Designing a minibinder against methylmalonyl-CoA epimerase

The target was methylmalonyl-CoA epimerase, with this sequence: MITGLDHVAIAVSSIEEARTFYEKLGLEITAIEVVEHEGVRVAMIPCGGTRIELLEPLSGDSPVGRFLERRGPGVHHLCMRSDDIHEDDAKLREDGLSLLRGRPGPGAEGATGQVLPPKSAGGVRRELSEPAR

The starting minibinder had this sequence: GELSPEEIAEIYKIEQEFKKTLYEILQKYGNDKEKFKKALKEAQKQFLDFLKKKFPEYDEEDFAASFRYLYFEVLVENQ

The predicted pose of the binder on its target:
């Protein structure tokens, strides 16, 4: 079952510049991680029952860097939280949704994830995640 | 629009071919952190360039997410 919004990922040119707004709202960065194989630096900002992730590209030729070039700063993706991702994946397939990966698989920090189908032009990318216990 | 069943099947086939590439990279460079990172970055670029060329109407960010899950899948299977 989908239990909530796990995170909203926001593409930014600079974490240091972007963090100012969130800090004025009383939010704080609790972690900054470099994900070298994705070419991205990620700042984690807890916000109620969800998390904001600021994505800063390490170079212009990374996926997030190309996103910024094409679309400018903004929402990069939404991730929905699941309490049983294999069950949710199966239900979506039964309802006729063609998911981008053949099955949910391991992700960061022990989570299990799936990529929802892309939309042509103008849609926001969406993911499912079942966090580790 | 949505990707057709034929397009999805082609994407799955490409993912399986790049999964093999990721296993080869891990076997060849698994003990050399810098060469491993470089080979992984090159494989990602090839994956994204290939899919973007075949499906130019779709956002490459979805394919980048798929590559990330392929990478973690290979790491877990190779533990």
């Amino acid at each position: 079952m989908i239990t909530g919004l796990d995170h909203v990922a926001i593409a930014v040119s600079s974490i240091e510049e972007a963090r100012t707004f969130y800090e004025k709202l009383g939010l704080e960065i609790t972690a900054i991680e470099v994900v070298e194989h994705e070419g991205v630096r990620v700042a984690m900002i807890p916000c109620g029952g969800t998390r904001i992730e600021l994505l800063e590209p390490l170079s212009g030729d990374s996926p997030v860097g190309r996103f910024l070039e094409r679309r400018g700063p903004g929402v990069h993706h939404l991730c929905m939280r699941s309490d049983d991702i294999h069950e949710d994946d199966a239900k979506l397939r039964e309802d006729g949704l063609s998911l981008l990966r053949g099955r949910p698989g391991p992700g960061a920090e022990g989570a299990t994830g799936q990529v929802l189908p892309p939309k042509s032009a103008g849609g926001v990318r969406r993911e499912l995640s079942e966090p580790a216990r | 629009g949505e990707l057709s069943p034929e397009e999805i099947a082609e994407i799955y086939k490409i993912e399986q071919e790049f999964k093999k590439t990721l296993y080869e990279i891990l076997q060849k460079y698994g003990n050399d952190k810098e060469k491993f990172k470089k080979a992984l970055k090159e494989a990602q670029k090839q994956f994204l360039d290939f899919l973007k060329k075949k499906f130019p109407e779709y956002d490459e960010e979805d394919f980048a997410a798929s590559f990330r899950y392929l990478y973690f899948e290979v790491l877990v299977e190779n533990q």

All structures and effects on binding here were computed, not measured, and may be mistaken.

The first variant combined D59R, Y69F and Y71W, and predicted affinity decreased. In the starting binder, Asp59 formed salt bridges with target Arg70 and Arg71, Tyr69 hydrogen-bonded to target Glu127, and Tyr71 rested against target His37. The swaps put a positive charge near two arginines, removed a hydrogen-bonding hydroxyl and enlarged a ring. Any of these could have been costly, but the variant had no reliable pose to inspect. The starting design remained the running best.

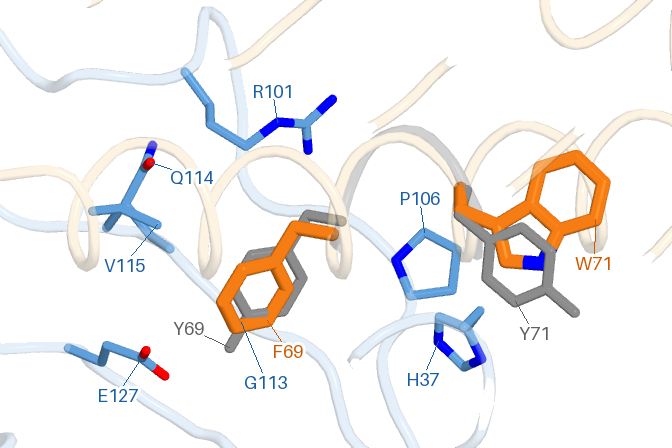
Y69F and Y71W laid onto the earlier pose, with old side chains in gray, new ones in orange, and target residues including His37, Arg101, Val115 and Glu127 in blue. These views use one predicted model apiece and draw its polar contacts as dashes; the text goes by what most predictions agree on, which may be fewer bonds.

The swap S66F, in the binder's third helix, came out behind in the prediction. Binder Ser66 had only grazed target Leu100, Arg101 and Val115. A phenylalanine might seem suited to such partly hydrophobic surroundings, but the space may have been too small for a ring. This was only an inference, since the variant could not be placed with confidence.

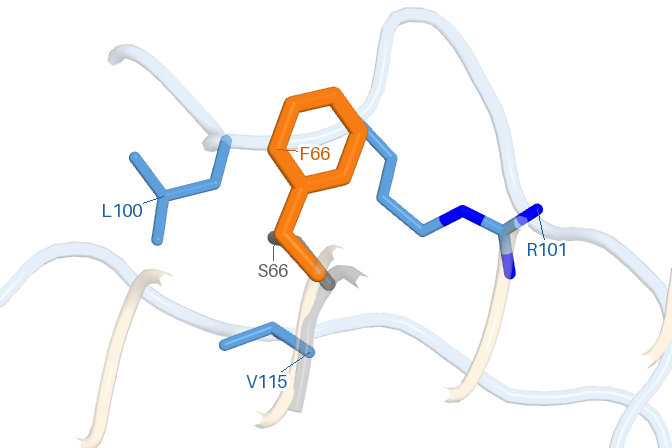
S66F beside target Leu100, Arg101 and Val115.

With E57N, in the loop before the third helix, the modelled interface deteriorated. Binder Glu57 had made only glancing contact with target Ser120, and the variant yielded no dependable pose. The swap shortened the side chain and removed a negative charge, but the contacts did not explain the result.

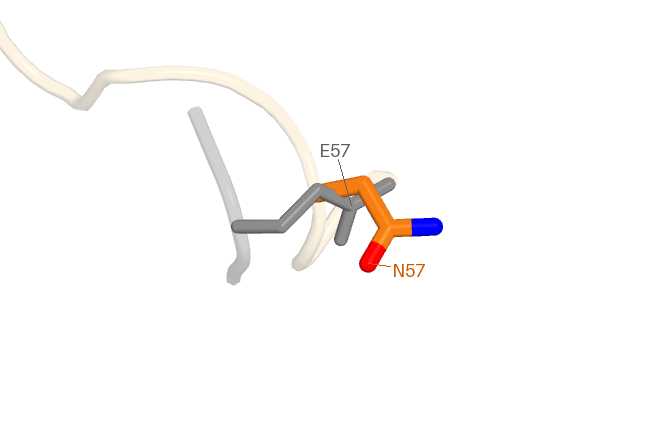
E57N, with no target residue near enough to be drawn.

Predicted affinity decreased with Q44N in the second helix. Binder Gln44 had just reached target His37, Glu38 and Pro63. Asparagine kept the amide on a chain one carbon shorter, so it may have fallen short of that patch altogether, although its position remained uncertain.

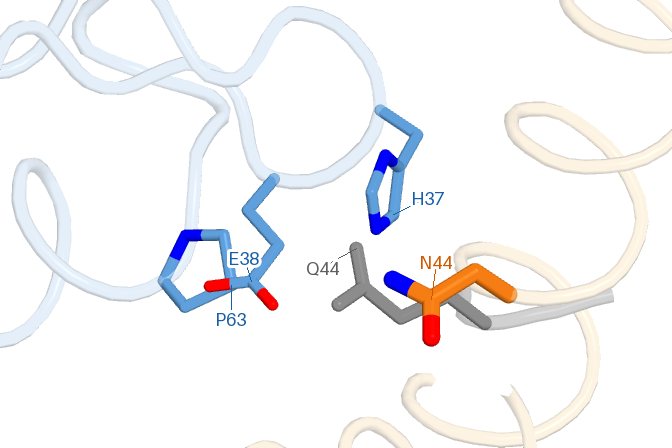
Q44N near target His37, Glu38 and Pro63.

The L70N variant came out behind the running best in the prediction and lacked a trustworthy pose. Binder Leu70, in the third helix, had hardly touched target Arg101, so little direct contact was at stake. Asparagine is more polar than leucine and a poorer helix former, which suggested a cost to the binder's own fold.

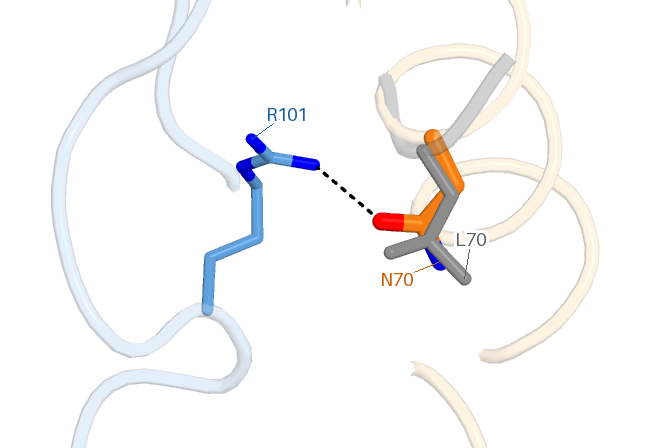
L70N beside target Arg101.

Swapping the loop aspartate alone, as D59G, lowered predicted affinity. Binder Asp59 had paired with target Arg70 and Arg71, and glycine had no side chain with which to do so. No clear pose emerged. Loss of the negative charge was a plausible cause, and it also fitted the earlier variant containing D59R.

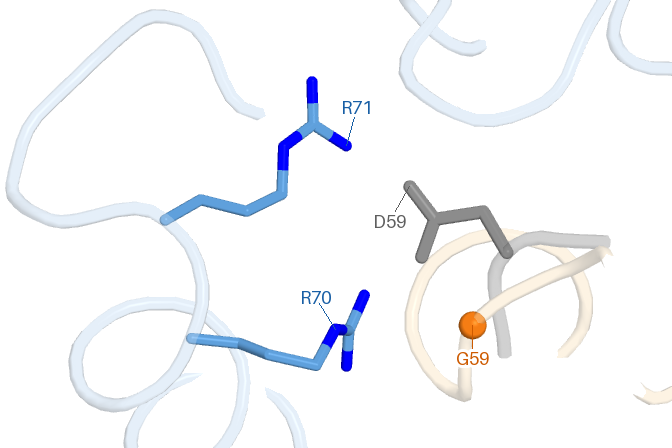
D59G with target Arg70 and Arg71.

The modelled interface deteriorated with Y71E in the third helix. The ring of binder Tyr71 had lain against target His37, and a flexible, charged glutamate probably could not replace that flat surface. The variant's placement was too uncertain to confirm this, and the starting design was still the running best.

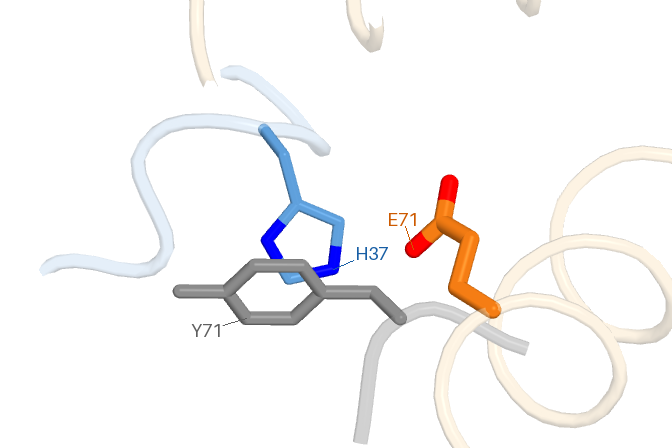
Y71E beside target His37.

A variant carrying K37Q, Q44Y and E61N came out far ahead in the prediction. In the binder's second helix, Gln37 kept contact with target Glu36 but gave up the lysine's salt bridge, while Tyr44 packed against target His37, Glu38 and Pro63, which glutamine had only brushed. In the third helix, Glu61 had touched target Phe67 and His76 and paired with target Arg70. The shorter, neutral Asn61 instead hydrogen-bonded to target His76 and the backbone of target Pro63, and bonded through its own backbone to target Arg125. An amide can donate hydrogen bonds where a carboxylate cannot, which may have suited this site.

Elsewhere, binder Lys41 and Phe67 gained contact with target His37, and binder Leu48 with target Pro63, while binder Asp59 lost its salt bridge to target Arg70. No single swap could be credited, and all three were carried into the new running best.

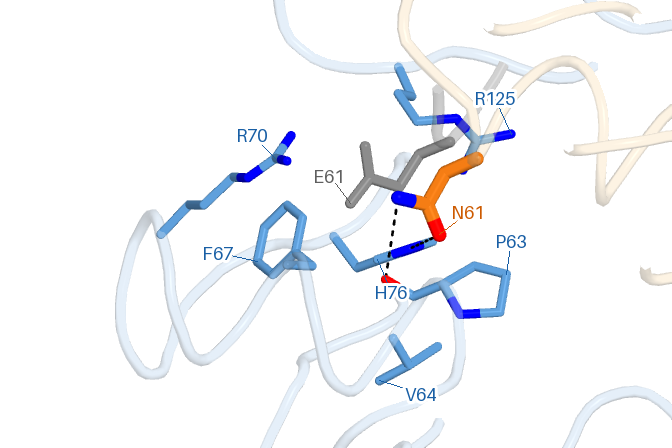
E61N among target Pro63, Val64, Phe67, Arg70, His76 and Arg125.

With F67D in the third helix, predicted affinity decreased sharply. Binder Phe67 had packed against target His37, whereas the aspartate variant could not be positioned reliably. Replacing a large hydrophobic ring with a short charged group probably removed that packing and may also have unsettled the helix.

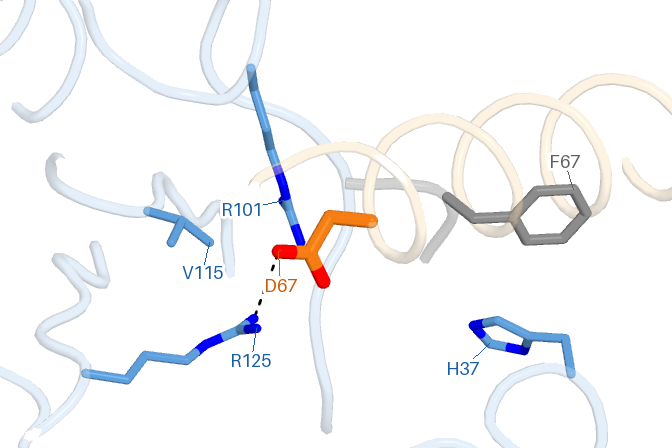
F67D with target His37, Arg101, Val115 and Arg125.

At the same position, F67Y came out behind in the prediction. Binder Tyr67 lay against target His37 just as phenylalanine had, so the contacts did not account for the decline. The loss was smaller than with aspartate, consistent with a site that preferred a ring and disfavored added polarity. The binder kept Phe67.

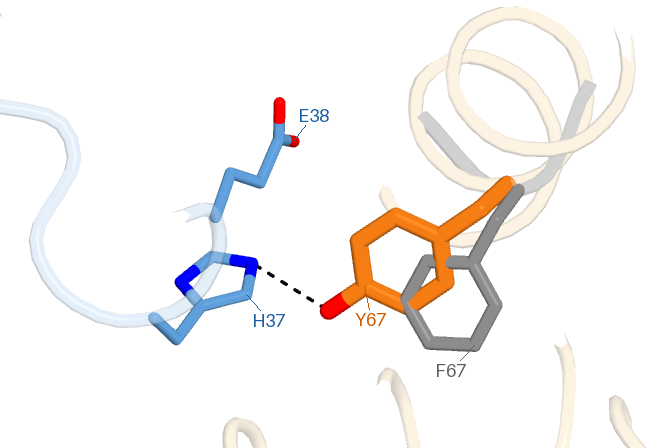
F67Y beside target His37 and Glu38.

Together, G1P, Q37E and E60T made the modelled interface deteriorate greatly. Binder Gly1 had lightly touched target Ser120, Gln37 had rested on target Glu36, and Glu60 had contacted target Pro63 while forming a salt bridge with target Arg66. Threonine could not keep that bridge, and a glutamate at binder position 37 may have repelled target Glu36. With three swaps and no credible pose, the cause stayed unresolved.

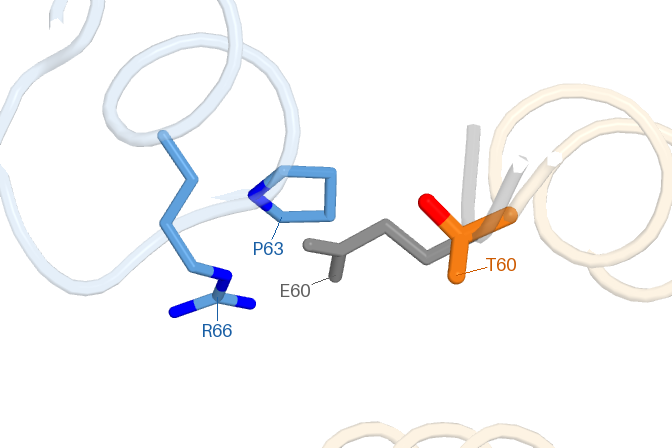
E60T laid onto the earlier pose, beside target Pro63 and Arg66.

The S66Y variant fell far behind in the prediction and had no well-defined pose. In the running best, binder Ser66 sat against target Leu100. Both phenylalanine and tyrosine had now lowered predicted affinity here, strengthening the inference that an aromatic ring did not fit.

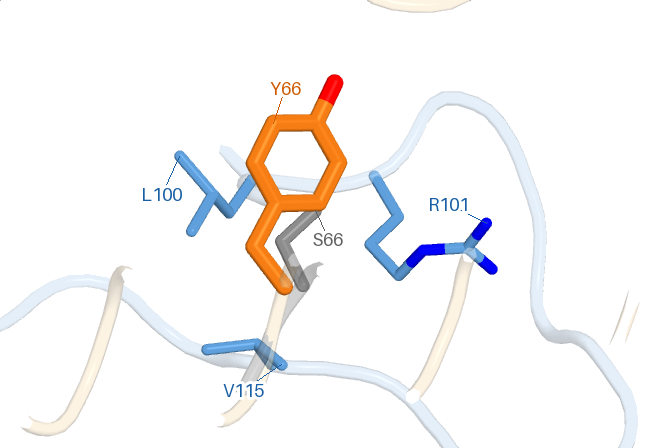
S66Y laid onto the earlier pose, near target Leu100, Arg101 and Val115.

Predicted affinity increased with E15Q in the first helix. Binder Glu15 had only skimmed target Leu100 and Arg101, whereas Gln15 formed a hydrogen bond to the backbone of Leu100. The two side chains are nearly the same size, so the likely advantage was the amide's ability to donate a hydrogen bond to a backbone carbonyl. This swap joined the running best.

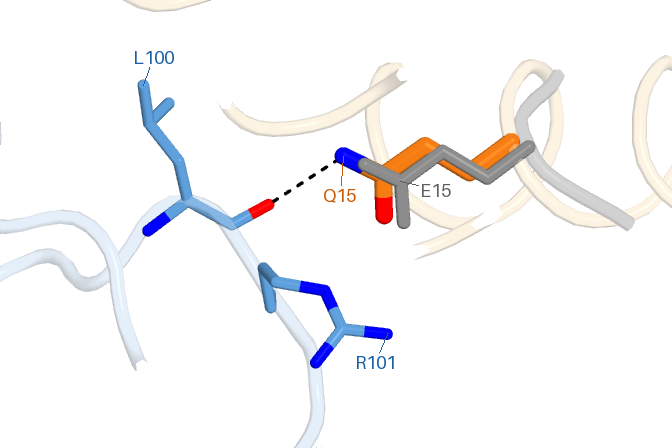
E15Q beside target Leu100 and Arg101.

With A64L in the third helix, the modelled interface deteriorated severely. Binder Ala64 had touched target Pro63, and leucine reached both Pro63 and target Glu38. However, binder Tyr44 and Leu48 lost their packing on that proline, and binder Phe67 lost target His37. The larger side chain apparently acted as a wedge, gaining contact for itself while pushing its neighbors away. Alanine was retained.

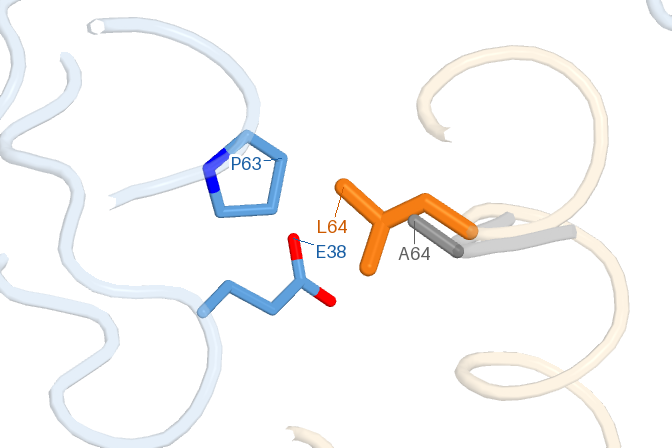
A64L with target Glu38 and Pro63.

The swap K35L, in the second helix, came out ahead in the prediction. Neither lysine nor leucine made steady contact with the target. The gains appeared elsewhere: binder Gly1 formed a backbone-to-backbone hydrogen bond with target Ser120, Glu2 paired with target Lys119, and Ile8 packed against target Leu100. Leucine may have subtly altered the binder's fold, but no direct contact explained the effect. This variant became the running best.

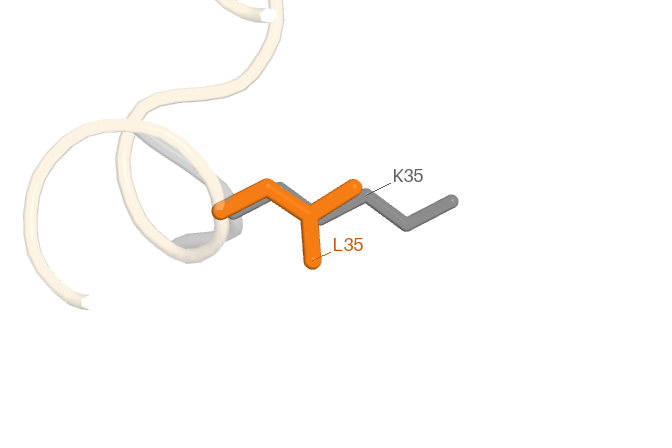
K35L, with no target residue near enough to be drawn.

A large decrease in predicted affinity followed Y69Q. Binder Tyr69 had spread across target Arg101, Gly107, Gly113 and Val115 and hydrogen-bonded to target Glu127. Gln69 touched and hydrogen-bonded to Arg101 alone. Binder Glu60 and Asp62 gained contacts, but the binder's N-terminus lost interactions with target Pro118, Lys119 and Ser120. Glutamine seemed to lack both the breadth and the reach this site required.

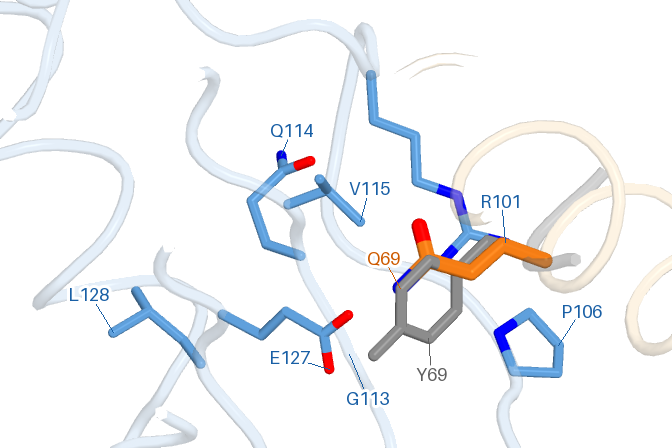
Y69Q among target residues including Arg101, Gly113, Val115 and Glu127.

The R68G variant came out far behind in the prediction. Binder Arg68 had formed salt bridges with target Glu38 and Glu127, while glycine scarcely reached target His37 and Glu38. New packing by binder Ala65 and Tyr69 was accompanied by losses at binder Gly1 and Ile8. The missing charge pairs were the likeliest cause, and glycine may also have loosened the third helix.

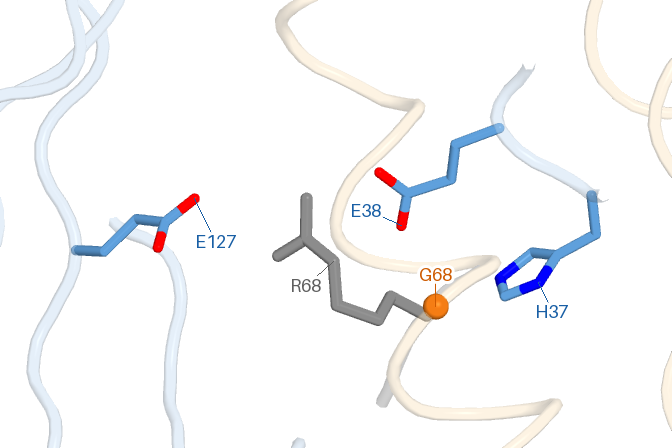
R68G with target His37, Glu38 and Glu127.

When Y44R, N61F and S66V were combined, the modelled interface deteriorated greatly. Binder Arg44 hydrogen-bonded to the backbone of target His37 but lost the tyrosine's broad packing. Binder Phe61 lay against target Arg66, Phe67 and Arg71, without the asparagine's hydrogen bonds to target Pro63 and His76. Binder Val66 packed against target Leu100 and Val115, which serine had only grazed. Binder Gly1 and Glu2 also lost bonds to the target. The new contacts apparently did not make up for the old ones, though no swap could be blamed alone, and none was kept.

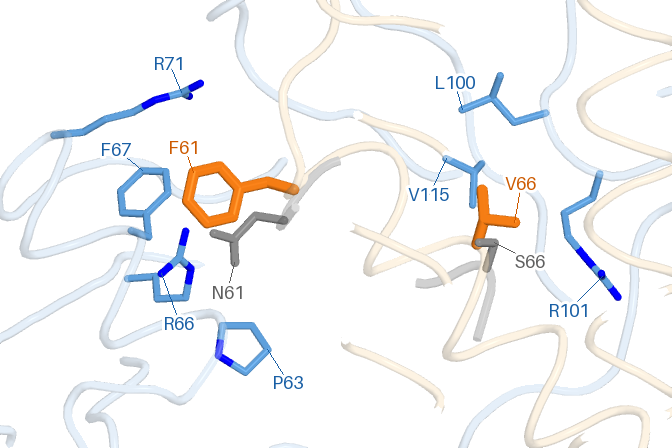
N61F and S66V with target residues including Pro63, Arg66, Phe67, Leu100 and Val115.

The best design overall carried E15Q, K35L, K37Q, Q44Y and E61N. It came out far ahead of the start in the prediction, with a confidently modelled interface and this sequence: GELSPEEIAEIYKIQQEFKKTLYEILQKYGNDKELFQKALKEAYKQFLDFLKKKFPEYDENDFAASFRYLYFEVLVENQ

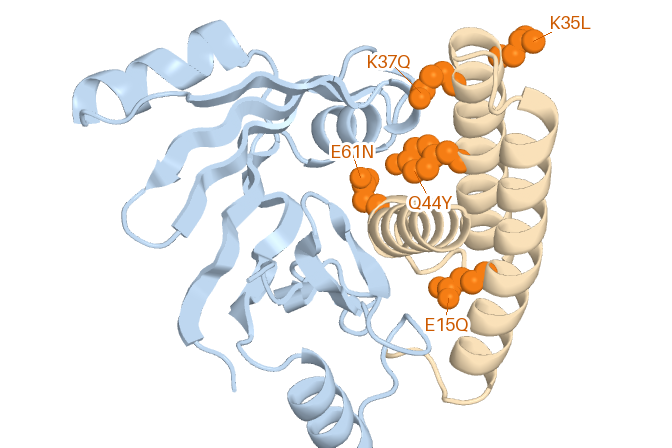
The whole final complex, with the target in pale blue, the binder in pale orange, and side chains that differ from the start as orange spheres.

Against this target, the predictions favored an interface carried mainly by the binder's third helix. Single swaps supported a positive Arg68 between target Glu38 and Glu127, a broad Tyr69 reaching across target Arg101 and Val115 to Glu127, and the rings of binder Phe67 and Tyr71 against target His37. They also supported an acidic Asp59 in the preceding loop, facing the target's arginines, and an amide at binder position 15 for the backbone of target Leu100.

Evidence from combined swaps was less specific. It favored binder Tyr44 over target His37, Glu38 and Pro63, together with a small hydrogen-bonding Asn61 between target Pro63 and His76, and it was consistent with keeping binder Glu60 opposite target Arg66. Leucine was favored at binder position 35, apparently for an indirect reason.

The predictions disfavored bulk where the binder's Ala64 and Ser66 sat close to the target, whether leucine at the former or an aromatic ring at the latter. They also disfavored trading the third helix's rings or Leu70 for more polar side chains, and removing the charges of binder Glu57, Asp59 or Arg68. An extra contact was not enough in itself, and the favored design paired broad rings on the target's surface with matched charges, well-placed amides and small side chains where room seemed scarce.